Designing a minibinder against a Tse2 toxin domain

The target is a Tse2 ADP-ribosyltransferase toxin domain-containing protein from Dothideomycetes. Its binding site is mostly helical, with contributions from strands and loops.

Target sequence: MLIRLSRKVASGVNVERSRLVNWRSKRDFSLISIHSSFPASLLRLNAGAKSNLFDYQDQASIEYQSPRDGVRISERGVIYPAVFTNLPSVSNGAALMPNTFMMQEIIRTAVDQYVDDQENGISVERPVVFTIPKGTTIPRTLVLLREHTSRFSLQPSGPTALDALNNILDEFYLKYAEKQTAEEWLDNHDFASAVADDAEILWTSR

Starting binder, 81 residues in three helices: MEDFERELEDLRRKFEEIFDDGEREKFRKLFDRFLDFMEKVEKRGGFTEGTEEYLYEALEDFAELLDDLLKRYRRRKERRR

Predicted complex (target, then binder):
Amino acid sequence: MLIRLSRKVASGVNVERSRLVNWRSKRDFSLISIHSSFPASLLRLNAGAKSNLFDYQDQASIEYQSPRDGVRISERGVIYPAVFTNLPSVSNGAALMPNTFMMQEIIRTAVDQYVDDQENGISVERPVVFTIPKGTTIPRTLVLLREHTSRFSLQPSGPTALDALNNILDEFYLKYAEKQTAEEWLDNHDFASAVADDAEILWTSR
Amino acid sequence: MEDFERELEDLRRKFEEIFDDGEREKFRKLFDRFLDFMEKVEKRGGFTEGTEEYLYEALEDFAELLDDLLKRYRRRKERRR
Repeated sequence: MLIRLSRKVASGVNVERSRLVNWRSKRDFSLISIHSSFPASLLRLNAGAKSNLFDYQDQASIEYQSPRDGVRISERGVIYPAVFTNLPSVSNGAALMPNTFMMQEIIRTAVDQYVDDQENGISVERPVVFTIPKGTTIPRTLVLLREHTSRFSLQPSGPTALDALNNILDEFYLKYAEKQTAEEWLDNHDFASAVADDAEILWTSR
Repeated sequence: MEDFERELEDLRRKFEEIFDDGEREKFRKLFDRFLDFMEKVEKRGGFTEGTEEYLYEALEDFAELLDDLLKRYRRRKERRR
């Protein structure tokens, strides 16, 4: 495996090697596009049935939740959408991704972790996947940002308190999303292994 | 010379030493699937800017996923004491 990969790296990506070897990554804010409707079918992985975005400074939440679900609350007690602020280090919304290989691995890992917690007697909520279809109109309280090739963020359209944002997201999912447990979602979807064929939308040049 | 391969191998070695029996096997399977994915993306996309950006994003996602696994593993290990 590594020997073949080593040869392909030398032939395929060596001129951009510095961009690929920094696995600790640049998690800076970026913006490709802003959407008023869903440009593709997108998935949201929740740790449970309710939206649980949290203050990224809350140490208890940081220990138990994904850092992607952390949002920055201003000194006025509200969350600003990323386009209203120069706060580059935190995406202020619910993370969404298309059905890509990495999204499937993220979902699989969440299920594996849930099963492990259950087997060890740790009480945790069952993970949920919301699927929002392409073409879904976004309510005026929200905006969809494409931050990277495969990363989307469903953010408030203006200054919004954290509890209000979580409620707005729950209402959005209830109305527009197909809800499945993460286990059910995995049972109904083949891994798009090599096949980032559906991710072709993500790779197509414009 | 091969900083990318060296970083991946160092990462693999670091996590294999941290995890015990069952968690180590889960980690090995995850890492192997990611390597297979990387190989298939390179084979399909070749040497293009779009392929490099997608691989960069996937590496960031994978690193975040591994950090989450480590955080949860350490938390579980501390509670067993």

All structures and outcomes here are computed predictions, untested by experiment. Each design changes the incumbent, the best binder so far, and is compared with it. Substituted residues belong to the binder, and the partners they contact belong to the target.

1. Problem: Lys26 forms a salt bridge with target Asp116, Glu39 grazes Met1, and Asp67 has no stable partner. What predicted consequence do K26I, E39W and D67S have for binding?

Solution: Modelled binding becomes weaker. The binder shifts, and no new side chain holds a contact. Giving up the salt bridge without compensation may explain it.

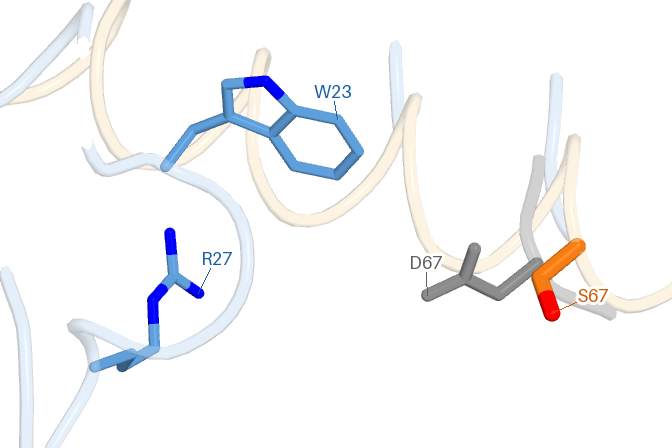
D67S near target Trp23 and Arg27, with the old side chain gray, the new one orange and target residues blue. Throughout, dashed lines are the polar contacts of just the one model drawn; the text counts only contacts that most of the models share.

2. Problem: Glu52 brushes target Gly12 and Val13, while Asp61 pairs with Arg68 and Arg151 and rests on Met102. Do E52D and D61E reduce predicted affinity?

Solution: No, it stays about level, and the incumbent remains. Asp52 loses contact. Glu61 keeps its predecessor's partners and adds Met97, suggesting that either acid suits these arginines.

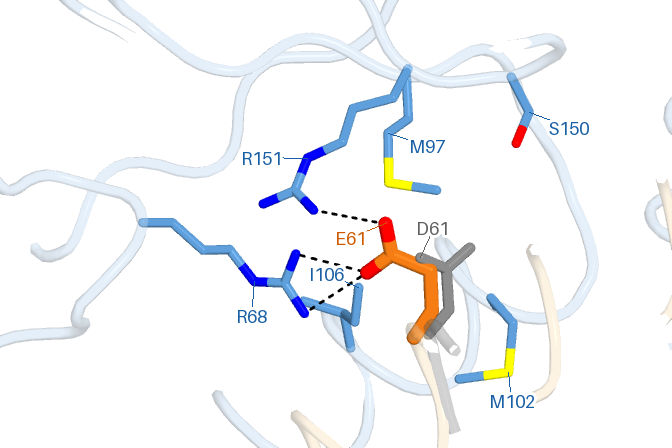
D61E with target Arg68, Met97, Met102 and Arg151.

3. Problem: Asp61 bridges to the target's arginines, Glu53 skims Thr149, and Asp68 skims Gln113. Is the E53V, D61L, D68E variant a weaker or stronger predicted partner?

Solution: Weaker, it appears. Val53 still skims Thr149, and Glu68 pairs with target Arg68. Leu61 lies against Met97, Met102 and Arg151 but cannot balance the arginines' charge, a likely cost.

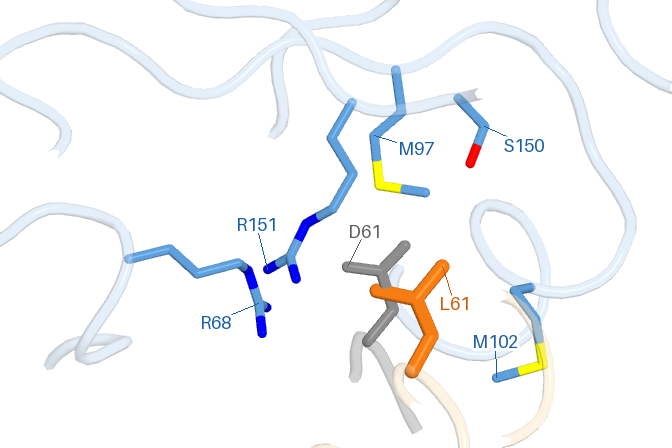
D61L with target Arg68, Met97, Met102 and Arg151.

4. Problem: Arg33 lies against target Phe101 and forms a salt bridge with Glu105, close to the like-charged Arg108. Glu53 grazes Thr149. Do R33S and E53Y weaken modelled binding?

Solution: Yes, greatly. Ser33 only hydrogen-bonds to Glu105, and Tyr53 gains nothing. Arginine's reach and charge probably outweigh any repulsion, though the substitutions are not tested separately.

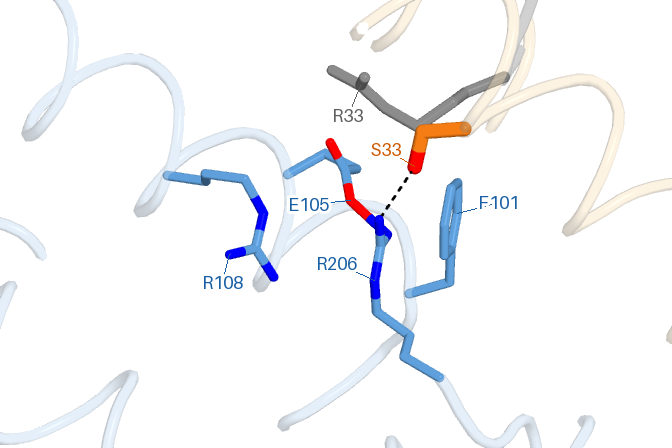
R33S with target Phe101, Glu105 and Arg108.

5. Problem: Phe4 rests on target Val9, Glu42 rests on Lys8, and Lys40 is free. Following F4Y, K40Y and E42D, how does predicted binding compare with the incumbent's?

Solution: It is comparable, so the incumbent stays. Tyr4 and Asp42 lose contact, while Tyr40 settles against Phe191, Val195 and Trp203. That hydrophobic gain may offset the losses.

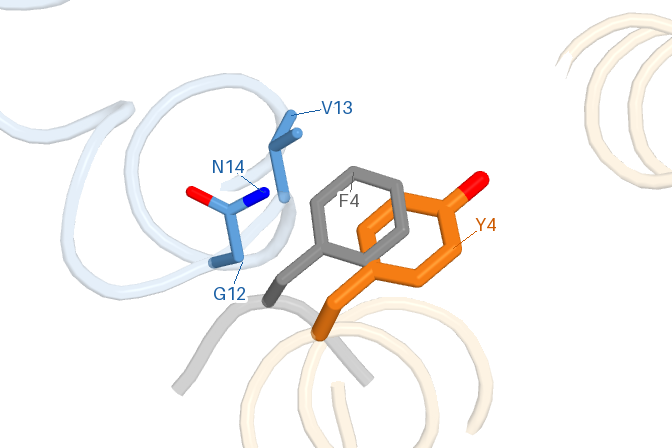
F4Y near target Gly12, Val13 and Asn14, with the old binder laid onto the new pose.

6. Problem: Leu65 nestles against target Glu105, Ile106 and Thr109. Glu39 grazes Met1, and Arg44 grazes Ala196 and Trp203. What do E39L, R44M and L65S do to computed binding?

Solution: It becomes far weaker, with no reliable placement of the binder. Replacing a well-packed leucine with small, polar serine is the likeliest cause.

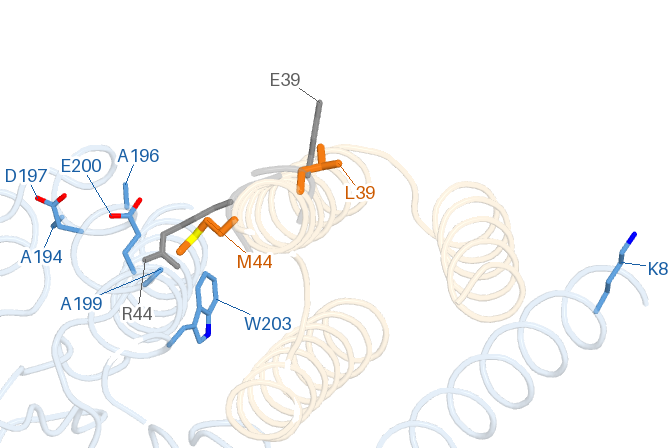
R44M and E39L with target Lys8, Ala196 and Trp203.

7. Problem: Glu5 lightly touches target Leu2 and Ser6, Glu53 brushes Thr149, and Arg76 brushes Asp116. Do E5Q, E53Y and R76Y reduce predicted affinity?

Solution: Yes, they reduce it. Gln5 loses contact and Tyr53 adds none, yet Tyr76 lies across Asp116, Asp117, Asn120 and Ile122, hydrogen-bonding to Asp117. These contacts do not explain the decline.

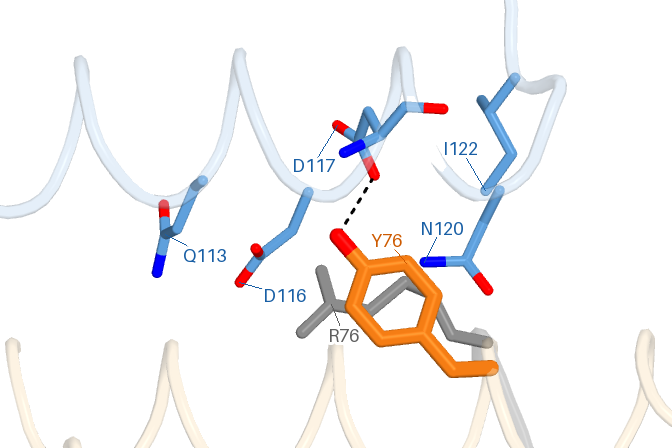
R76Y with target Asp116, Asp117, Asn120 and Ile122.

8. Problem: Leu30 leans on target Glu105, and Arg76 just reaches Asp116. Is the L30K, R76K variant a weaker or stronger predicted partner?

Solution: Stronger, it appears, and it becomes the incumbent. Lys30 hydrogen-bonds to Thr109 and pairs with Asp112. Lys76 pairs with Asp116 as binder Lys26 lets go. Both lysines plausibly complement this acidic helix.

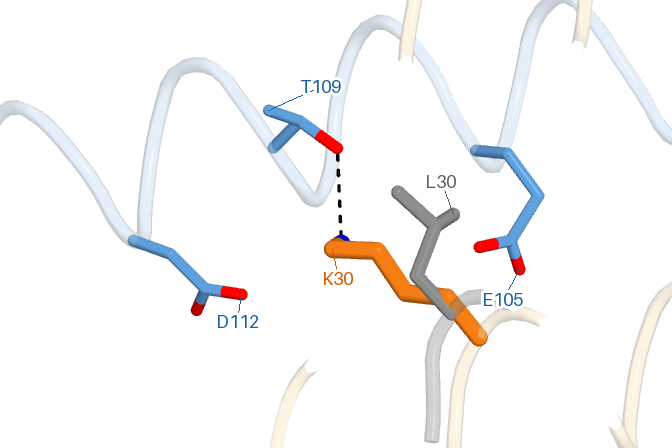
L30K with target Glu105, Thr109 and Asp112.

9. Problem: Lys40 and Gly45 have no lasting contacts, and Ala58 grazes target Met102. Do K40E, G45R and A58V weaken modelled binding?

Solution: No, they strengthen it, and all carry forward. Glu40 meets Val195, Arg45 lies on Trp203, and Val58 fits against Phe101 and Met102. Binder Asp36 and Phe37 reach Phe191, while Lys30 switches to Glu105. Covering more hydrophobic surface probably helps.

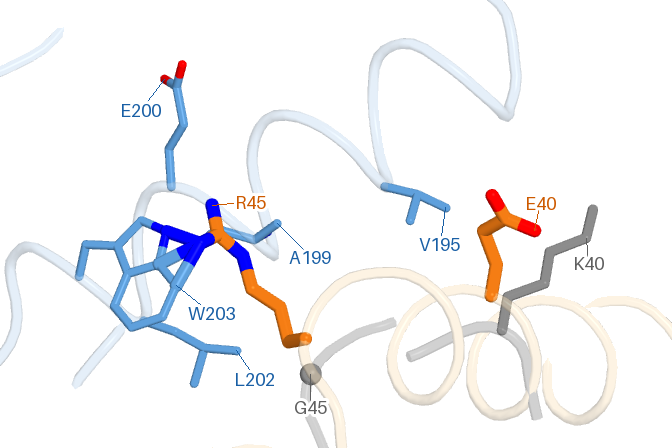
G45R and K40E with target Val195 and Trp203.

10. Problem: Gly50 is free, Glu64 pairs with target Arg68 and Arg151, and Asp68 rests on Pro67. Following G50E, E64V and D68Y, how does predicted binding compare with the incumbent's?

Solution: It is worse. Glu50 grazes Ser205, and Tyr68 keeps Pro67 and hydrogen-bonds to Gln113, but Val64 has no partner. Removing two acids near the target's arginines may be responsible.

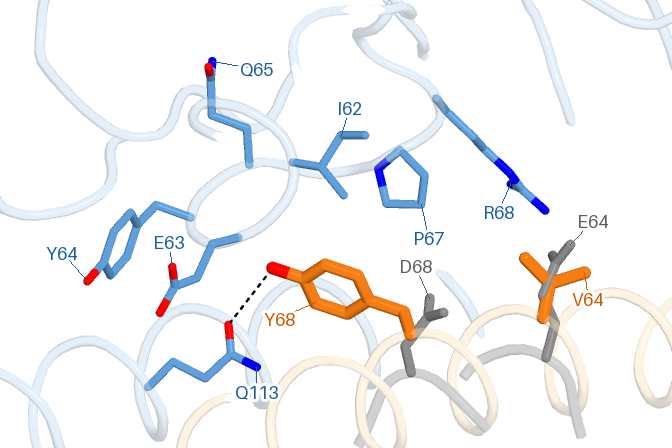
D68Y and E64V with target Pro67, Arg68 and Gln113.

11. Problem: Thr51 and Tyr56 lack steady partners. Arg72 lies on target Gln113, hydrogen-bonds to its backbone, and pairs with Asp116 and Asp117. What predicted consequence do T51V, Y56W and R72Y have?

Solution: Modelled binding becomes stronger, giving a new incumbent. Val51 brushes Leu202, and Trp56 brushes Leu20. Tyr72 keeps the Gln113 contacts and hydrogen-bonds to both aspartates, while binder Arg79 gains Asp117 and Ile122. The ring may add packing while preserving polar contacts, though its share is uncertain.

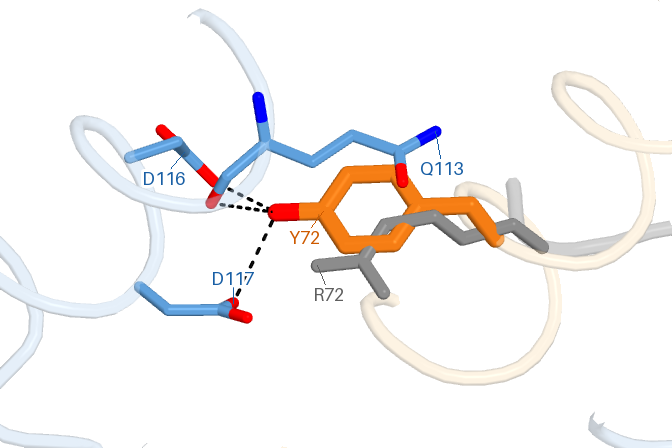
R72Y with target Gln113, Asp116 and Asp117.

12. Problem: Phe37 sits against target Phe101, Phe191 and Asp198, Glu53 grazes Arg206, and Lys76 pairs with Asp116. Do F37W, E53W and K76H reduce predicted affinity?

Solution: No, it is much the same, and the incumbent stands. Trp37 keeps the packing and hydrogen-bonds to Asp198, while Trp53 remains peripheral. His76 moves to Asp117 and Ile122, and binder Lys26 regains Asp116. Gains and losses seem to cancel.

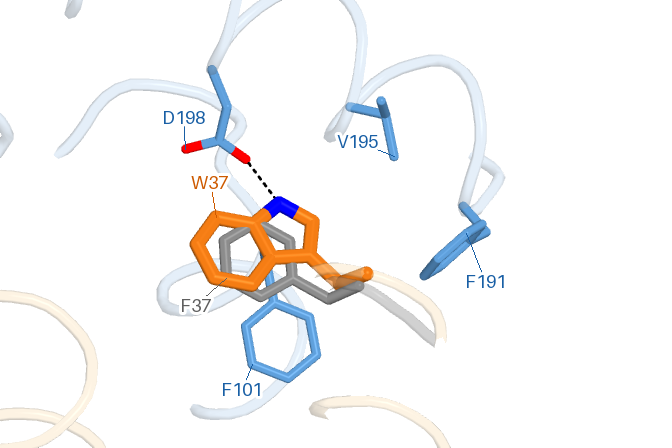
F37W with target Phe101, Phe191 and Asp198.

13. Problem: Arg33 pairs with target Glu105 and lies along Arg108, Glu42 is free, and Glu53 skims Arg206. Is the R33F, E42Q, E53R variant a weaker or stronger predicted partner?

Solution: Weaker, it appears. Phe33 rests on Phe101 and Glu105, Gln42 meets Leu2, and Arg53 has no partner. Contacts with Phe191 and Val195 disappear. As with serine, losing the salt bridge at position 33 may matter.

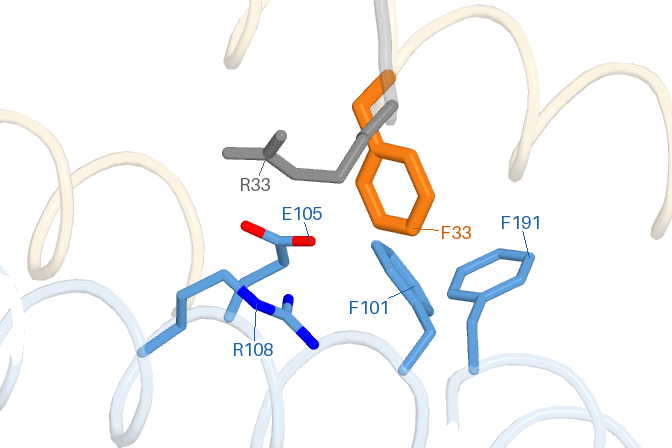
R33F with target Phe101, Glu105, Arg108 and Phe191.

14. Problem: Glu9 makes no stable contact, and Glu64 bridges to target Arg68 and Arg151. Do E9M and E64D weaken modelled binding?

Solution: No, it looks unaffected, and the incumbent is kept. Met9 is free, and the shorter Asp64 only grazes Arg68. Those bridges thus seem dispensable, perhaps provided a negative charge stays nearby.

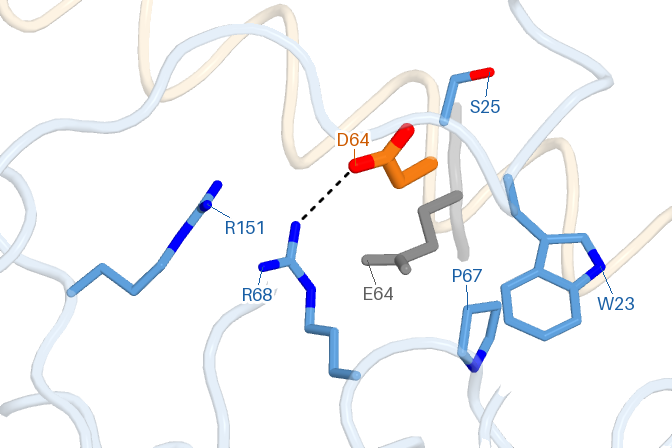
E64D with target Arg68 and Arg151.

15. Problem: Lys30 engages target Glu105 and Thr109, Glu40 rests on Val195, and Glu64 pairs with Arg68 and Arg151. Following K30A, E40I and E64P, how does predicted binding compare with the incumbent's?

Solution: It is far worse, and no trustworthy arrangement emerges. Proline may disrupt the binder's third helix, while alanine cannot replace lysine's polar contacts.

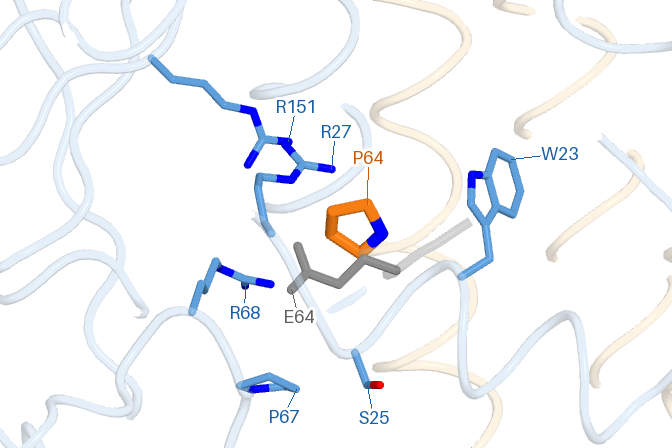
E64P with target Arg27, Arg68 and Arg151.

16. Problem: Asp3 and Glu49 are free. Tyr54 lies against target Thr149, Asp198 and Leu202, hydrogen-bonding to Asp198. What do D3M, E49V and Y54L do to computed binding?

Solution: It becomes weaker. Met3 and Val49 stay free, and Leu54 retains only Thr149. The missing ring and hydroxyl are the probable cause.

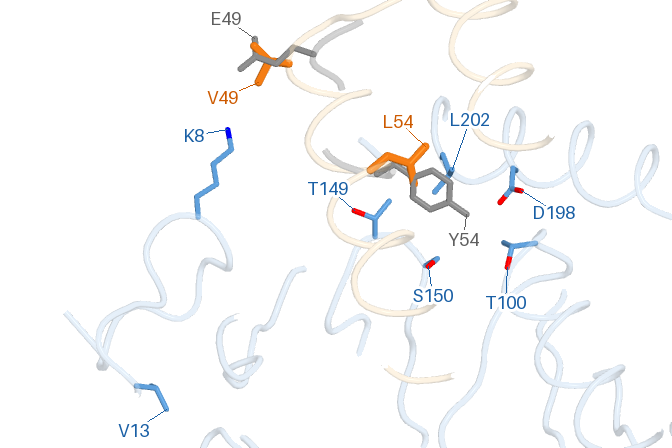
Y54L and E49V with target Thr149, Asp198 and Leu202.

The best binder overall is design 11, predicted to bind far better than the start. It carries L30K, K40E, G45R, T51V, Y56W, A58V, R72Y and R76K.

Final sequence: MEDFERELEDLRRKFEEIFDDGEREKFRKKFDRFLDFMEEVEKRRGFTEGVEEYLWEVLEDFAELLDDLLKYYRRKKERRR

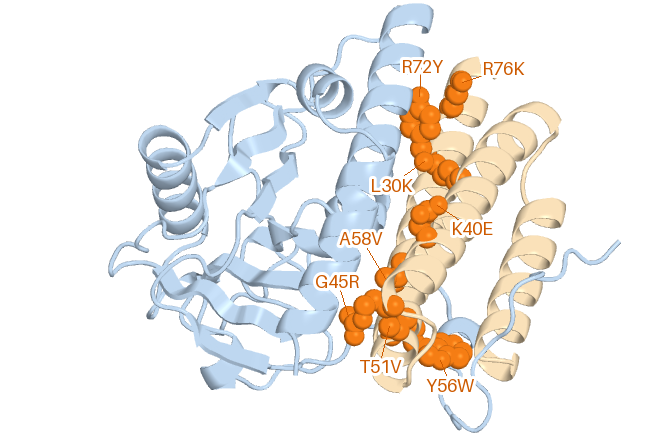
The final complex, with the target pale blue, the binder pale orange and side chains that differ from the start as orange spheres.

The predictions favor a hydrophobic center on the binder: an aromatic residue at 37, with Val58, Phe62 and Leu65, covering target Phe101, Met102, Ile106 and Phe191. Binder Glu40 and Arg45 extend the packing to target Val195 and Trp203, and binder Tyr54 offers a ring and hydroxyl to target Asp198.

Around that center, they favor complementary charge. Binder Lys30 and Arg33 face target Glu105, while binder Tyr72, Lys76 and Arg79 meet target Asp116 and Asp117. Acids at binder positions 61 and 64 suit the basic patch of target Arg27, Arg68 and Arg151.

They argue against removing those acids, replacing Arg33 or Tyr54, shrinking Leu65 to serine, or putting proline in the third helix. Since every design combines substitutions, these preferences are inferences, and extra contacts alone do not guarantee stronger predicted binding.